A nanobody against arsenate reductase

This site on arsenate reductase posed a problem of mixed chemistry. Helices, strands and loops brought aliphatic side chains, which are favorably buried, together with carboxylates, amides and backbone groups, which need polar partners when they give up water. A binder had to accommodate both kinds.

Target sequence: MSVSVYGIPNCDTVRKARNWLTQNNITHSFCDIRKEPLSQELLAGWLATAGSDVLLNKRSSTWRQLSPAEQQTTATADVIRLLQTYPILLKRPVLVAADSLLVGFNQQQWQQQLEVSE

Starting nanobody: EVQLVESGGGLVQPGGSLRLSCAASGFTLRYTAMSWVRQAPGKGLEWIGRIDPYGTTTYNPSLESLVTISRDNSKNTLYLQMNSLRAEDTATYYCARGRAARPSYSVSDLKYWGQGTTVTVSS

Here is the predicted structure of the unmutated complex.
Amino acid sequence: MSVSVYGIPNCDTVRKARNWLTQNNITHSFCDIRKEPLSQELLAGWLATAGSDVLLNKRSSTWRQLSPAEQQTTATADVIRLLQTYPILLKRPVLVAADSLLVGFNQQQWQQQLEVSE
Amino acid sequence: EVQLVESGGGLVQPGGSLRLSCAASGFTLRYTAMSWVRQAPGKGLEWIGRIDPYGTTTYNPSLESLVTISRDNSKNTLYLQMNSLRAEDTATYYCARGRAARPSYSVSDLKYWGQGTTVTVSS
């Protein structure tokens, strides 16, 4: 299995992404981020690739409840700790493939990044 | 639409250095592995190397000491730095990407190509 989707199963964007993958015959595995903790190594790679501004779900009520200091955190180790402590803060879904990393479902973007029309 | 545009080619003296650029549009470069390939006049395509979304580079072992692949994600641009150039490095240089769900480690894995930029190494 070369494609993995990380998220929460009853999230609208995750369901849309998984339906789109199925409709395009892209087999994937699903990882529920509330049931299986994300490793430091995995999160570090995602942060290095996408950055905290992309990976953090700042529209979450959990984000709004963080202290101003926590909201201003930019150090990689601190962002990893936040995401491990509050998995809901991860922008969902995250797609991991052999040659790609995608964060958040956008059909046009996913069509262009994956094996969809020119 | 996916577009790749190479630039920075030209005439360079033996022993010289050159940095090629590949401007990407229609997709976000940092989320997808990218490759460089070259074709010397009258020869087949030669895979140079790749950079994956995590920044890990893999090179053709015969070219590893000559080249460095990098990118500037804020400019959606891929680079190929070439050093200690020789006459046999005269070629058209292409950037390319494959299908994101599958690995791309050879020319046959690549689907989207730029038009190429020509490098001529001559005194």

All structures and outcomes here were computed by a predictive model, and real binding may differ. Residues are numbered sequentially along each chain, without an antibody scheme. Each variant carried replacements in the nanobody and was compared with the baseline, the best design up to that point.

1. With methionine in place of Ala100 in CDR3, predicted affinity decreased sharply. The alanine had rested against target Leu114 while its backbone hydrogen-bonded to that of target Asp99. The variant could not be placed reliably, perhaps because a backbone held so close left little room for a long side chain.

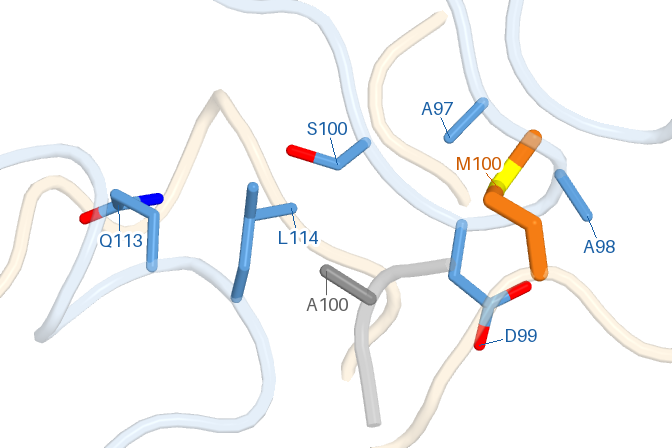
Methionine (orange) in place of Ala100 (gray), laid onto the baseline pose, with target residues including Asp99 and Leu114 in blue. Here and below, any dashes link polar atoms that lie close in one sampled model; the description keeps to bonds found in a majority of the models.

2. Phenylalanine in place of Tyr31 in CDR1, with alanine in place of Pro103 in CDR3, was predicted to be harmless. The new ring kept target Thr49, Ala50 and Leu101 but lost Leu102, and a backbone hydrogen bond to target Ser100 appeared. The alanine only grazed target Ala98, where proline had rested. Neither the tyrosine hydroxyl nor the proline ring seemed essential, but without a gain the baseline stood.

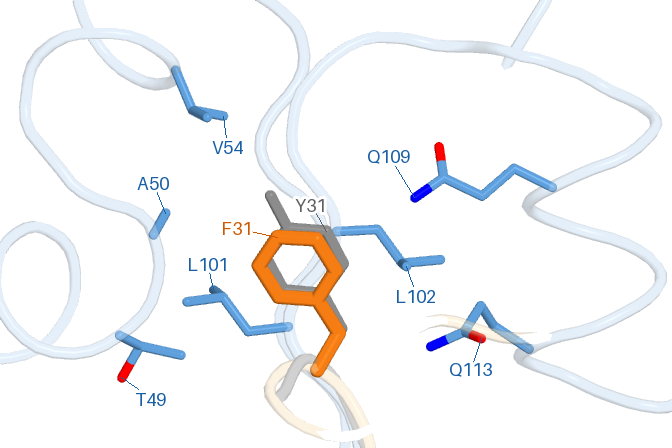
Phenylalanine in place of Tyr31, beside target Thr49, Ala50 and Leu101.

3. Serine in place of Arg50 in CDR2 was expected to give a much weaker binder. The arginine had formed a salt bridge with target Asp99, and no dependable complex emerged without it. Short and neutral, serine presumably could neither reach the carboxylate nor offset its charge.

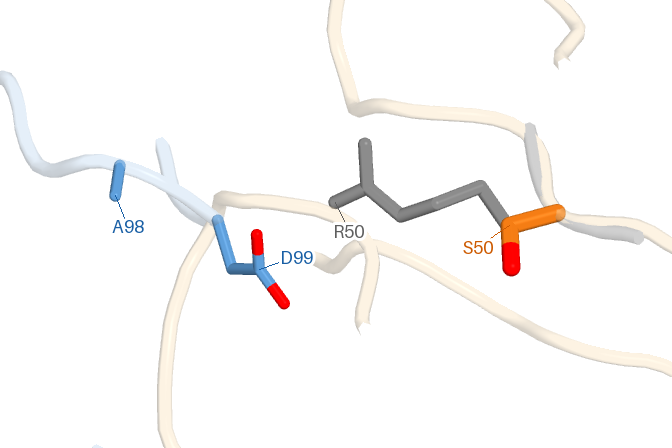
Serine in place of Arg50, laid onto the baseline pose near target Ala98 and Asp99.

4. With tryptophan in place of Tyr31, predicted affinity increased. The residue retained tyrosine's contacts with target Thr49, Ala50, Leu101 and Leu102, including the backbone pairing with Leu101. It also reached target Val54, Val103 and Gln113 and made a backbone hydrogen bond to Ser100. The broader indole probably filled this largely nonpolar space between helices and strand more completely. This variant became the baseline.

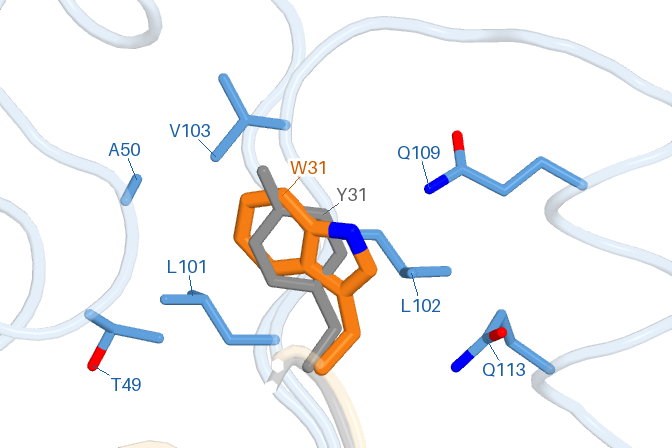
Tryptophan in place of Tyr31, among target Leu101, Val103 and Gln113.

5. Tyrosine in place of Trp31, with aspartate in place of Pro103, was predicted to be very harmful. No trustworthy contacts could be read. The variant differed from the starting design only by the aspartate, so the lost indole seemed an incomplete explanation. A carboxylate where proline had met target Ala98 may have been repelled by the neighboring Asp99.

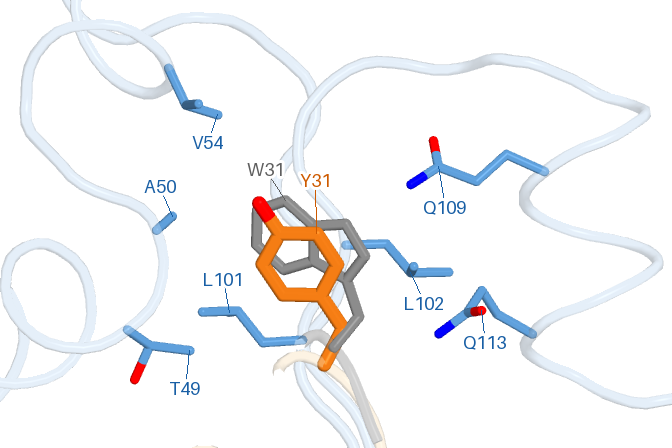
Tyrosine in place of Trp31, near target Val54, Leu101 and Gln113.

6. With asparagine in place of Pro53 in CDR2 and histidine in place of Arg102 in CDR3, predicted affinity was far lower. The proline had lain against target Asp99 and Ser100, its backbone hydrogen-bonded to Thr49, whereas the arginine had only brushed the target. The new arrangement was uncertain. Losing proline's rigidity was a plausible cause, but the two effects were not separated.

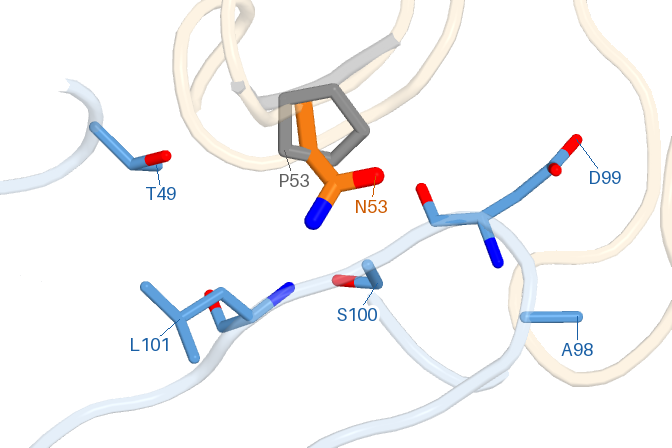
Asparagine in place of Pro53, near target Thr49, Asp99 and Ser100.

7. Glycine in place of Pro53, with phenylalanine in place of Tyr54, also lowered predicted affinity greatly. The tyrosine had touched Gly45 and Trp46 on a target helix, and the variant had no convincing binding mode. Glycine may have loosened CDR2, although the missing hydroxyl could also have mattered.

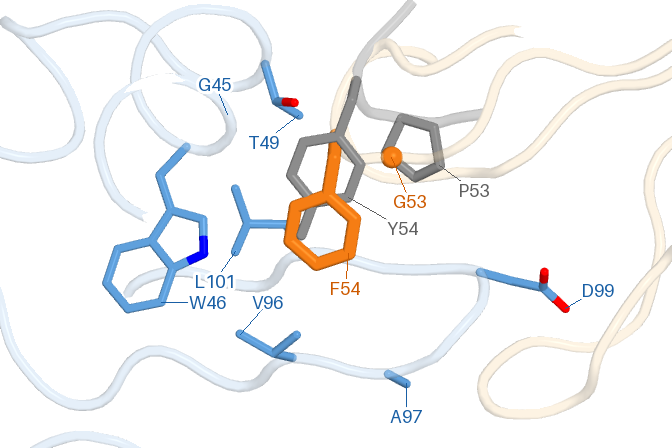
Glycine and phenylalanine in place of Pro53 and Tyr54, near target Gly45, Trp46 and Thr49.

8. Isoleucine in place of Trp31 was expected to make a far weaker binder. The indole's extensive packing gave way to an unreliable complex. Hydrophobicity alone appeared insufficient, since a short, branched side chain cannot spread across a surface as a flat ring does.

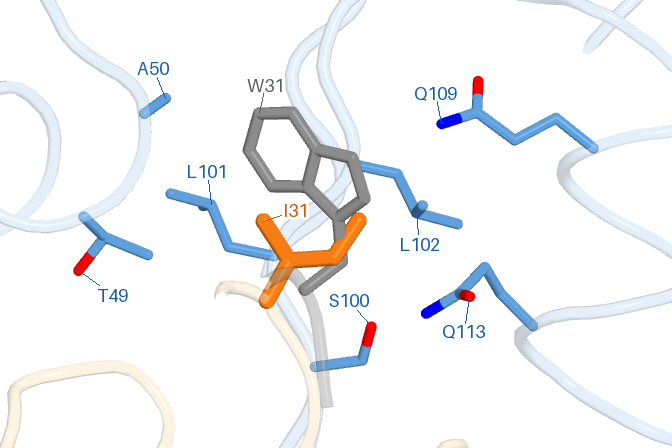
Isoleucine in place of Trp31, near target Ala50, Leu101 and Leu102.

9. With threonine in place of Trp31, predicted affinity again decreased steeply. The nanobody's placement was unresolved. Branched like isoleucine but smaller and more polar, threonine probably left much of the surface around target Leu101 uncovered.

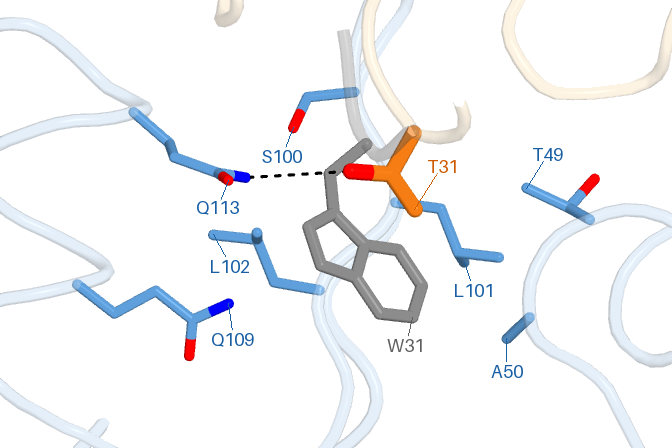
Threonine in place of Trp31, near target Thr49, Ser100 and Leu101.

10. Asparagine in place of Trp31 was predicted to be severely harmful. Here too the geometry was doubtful. A small amide is costly to remove from water and likely offered little to the target alanine and leucines that the ring had covered.

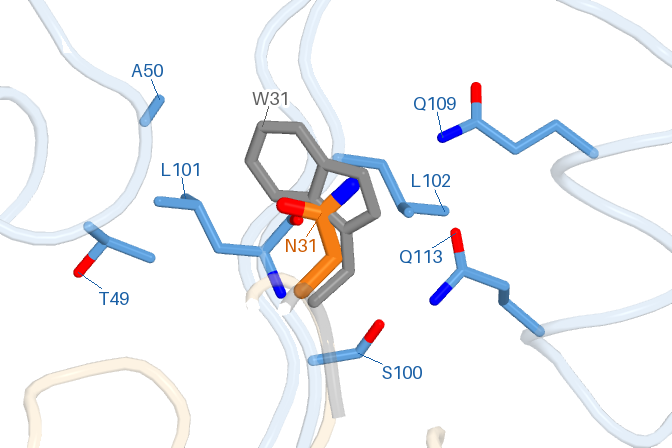
Asparagine in place of Trp31, near target Ala50, Leu102 and Gln113.

11. With methionine in place of Trp31, predicted affinity was lower, though less drastically. Methionine preserved the backbone hydrogen bonds to target Ser100 and Leu101, but its packing shrank to target Ala50 and Leu101. Binder Arg30 gained a hydrogen bond to the backbone of target Thr49. A long, flexible nonpolar chain seemed only a partial substitute for the ring, and tryptophan stayed.

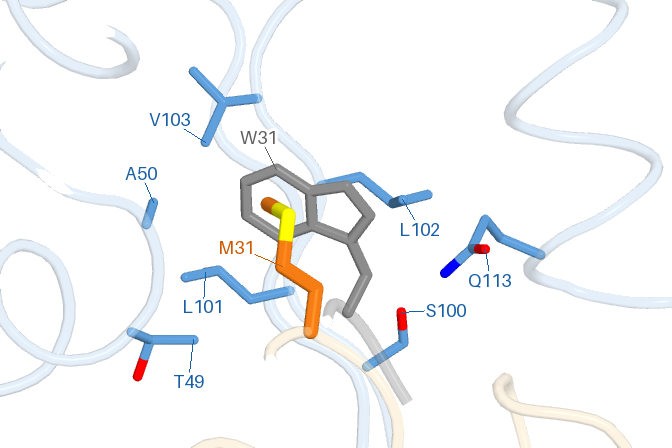
Methionine in place of Trp31, near target Ala50, Leu101 and Val103.

12. Threonine in place of Ala101, with glutamine in place of Arg102, increased predicted affinity greatly. Both original CDR3 residues had merely skimmed the surface. Now the threonine lay against target Val3 and the glutamine against target Met1. Binder Ala100 gained a backbone hydrogen bond to target Glu115, while binder Arg97 lost its bond to target Gln113. Closer packing at the target's N-terminus probably explained the gain, and both replacements entered the baseline.

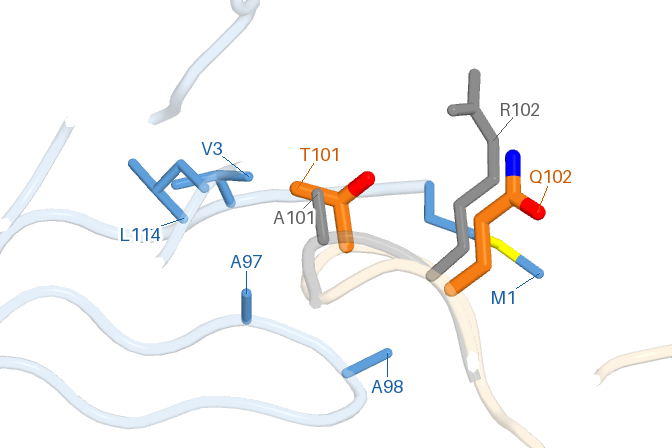
Threonine and glutamine in place of Ala101 and Arg102, beside target Met1 and Val3.

13. Phenylalanine in place of Pro53, with alanine in place of Thr101, was expected to yield a weaker binder. Phenylalanine kept proline's contacts and added packing against target Thr49 and Leu101, but alanine scarcely reached target Val3. Among other shifts, binder Trp31 traded target Gln113 for Val54, and binder Ala100 exchanged its hydrogen bond to target Glu115 for one to Ala98. Looser CDR3 packing may have outweighed the added contacts, or losing proline may itself have been costly.

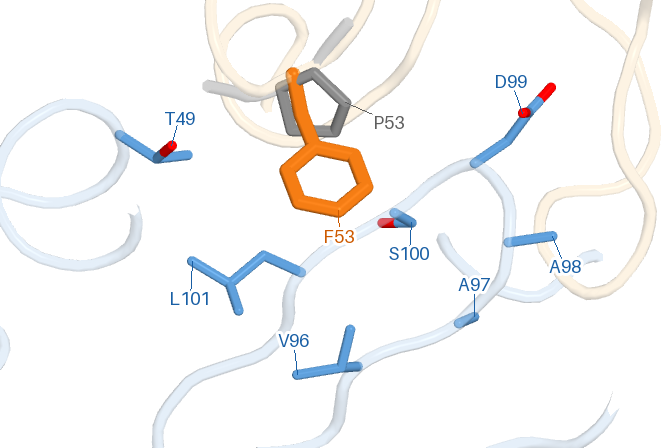
Phenylalanine in place of Pro53, near target Thr49, Asp99 and Leu101.

14. With alanine in place of Gly98 and serine in place of Thr101, both in CDR3, predicted affinity was much lower. The glycine had hardly met target Glu115, and the variant gave no reliable structure, so contacts explained little. Glycine may have allowed a backbone shape that alanine resisted, while serine lacked a methyl group to offer target Val3.

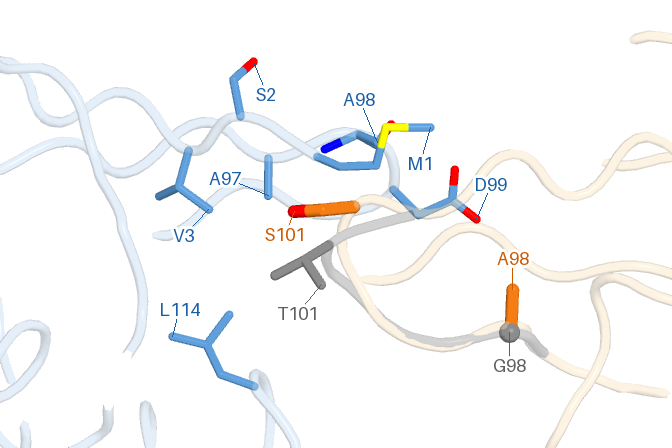
Alanine and serine in place of Gly98 and Thr101, laid onto the baseline pose near target Val3 and Leu114.

15. Isoleucine in place of Phe27 in CDR1, with arginine in place of Tyr54 in CDR2, was predicted to be helpful. Isoleucine settled against target Gln113, which phenylalanine had only grazed. Arginine kept the contact with target Gly45, gave up Leu101 and made a backbone hydrogen bond to Thr49. Binder Gly26 and Arg97 gained hydrogen bonds to target Gln112 and Gln113, respectively, while binder Thr32 lost its bond to Gln113. The loops seemed better seated on the helices, although neither replacement could be credited alone. Both were kept.

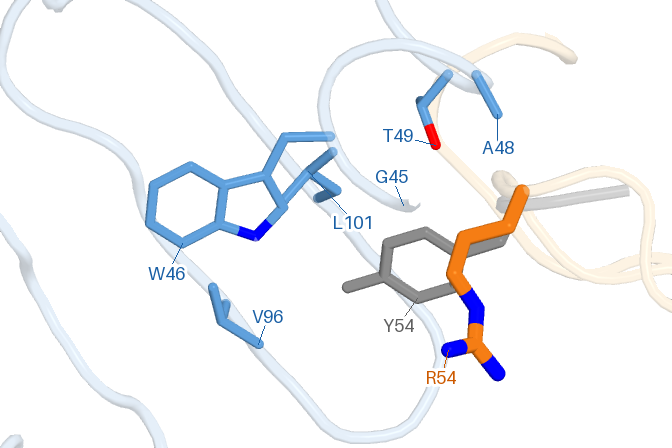
Arginine in place of Tyr54, near target Gly45, Ala48 and Thr49.

The best design thus carried Ile27, Trp31, Arg54, Thr101 and Gln102. Its complex was modelled with confidence, and its predicted affinity was far higher than that of the starting nanobody.

Final sequence: EVQLVESGGGLVQPGGSLRLSCAASGITLRWTAMSWVRQAPGKGLEWIGRIDPRGTTTYNPSLESLVTISRDNSKNTLYLQMNSLRAEDTATYYCARGRATQPSYSVSDLKYWGQGTTVTVSS

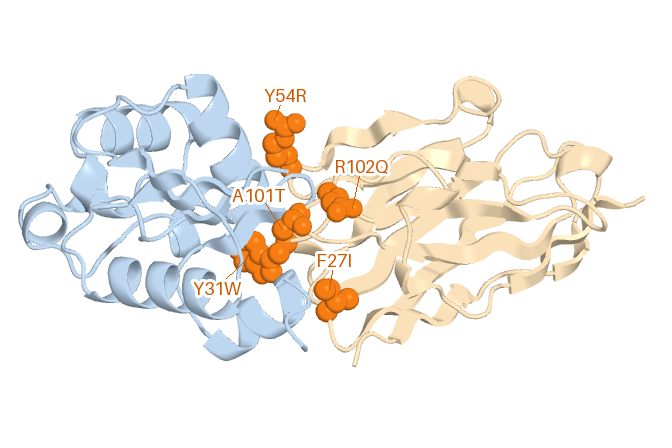
The final complex, with the target pale blue, the binder pale orange and the side chains that differ from the start as orange spheres.

The predictions favored a broad aromatic side chain at binder position 31, preferably tryptophan, over target Ala50, Leu101 and Leu102. Around target Asp99 they favored the binder's positively charged Arg50 and small Ala100, accompanied by hydrogen bonds from its Ala33 and Ser104. Further predicted gains came in pairs: binder Thr101 and Gln102 against the target's N-terminus, and Ile27 and Arg54 against its helices. The replacements to avoid were nonaromatic residues at binder position 31, especially short ones, a short neutral residue at 50, a long one at 100 and probably an acid at 103. Keeping binder Pro53 and Gly98 also appeared prudent, although neither was ever replaced alone.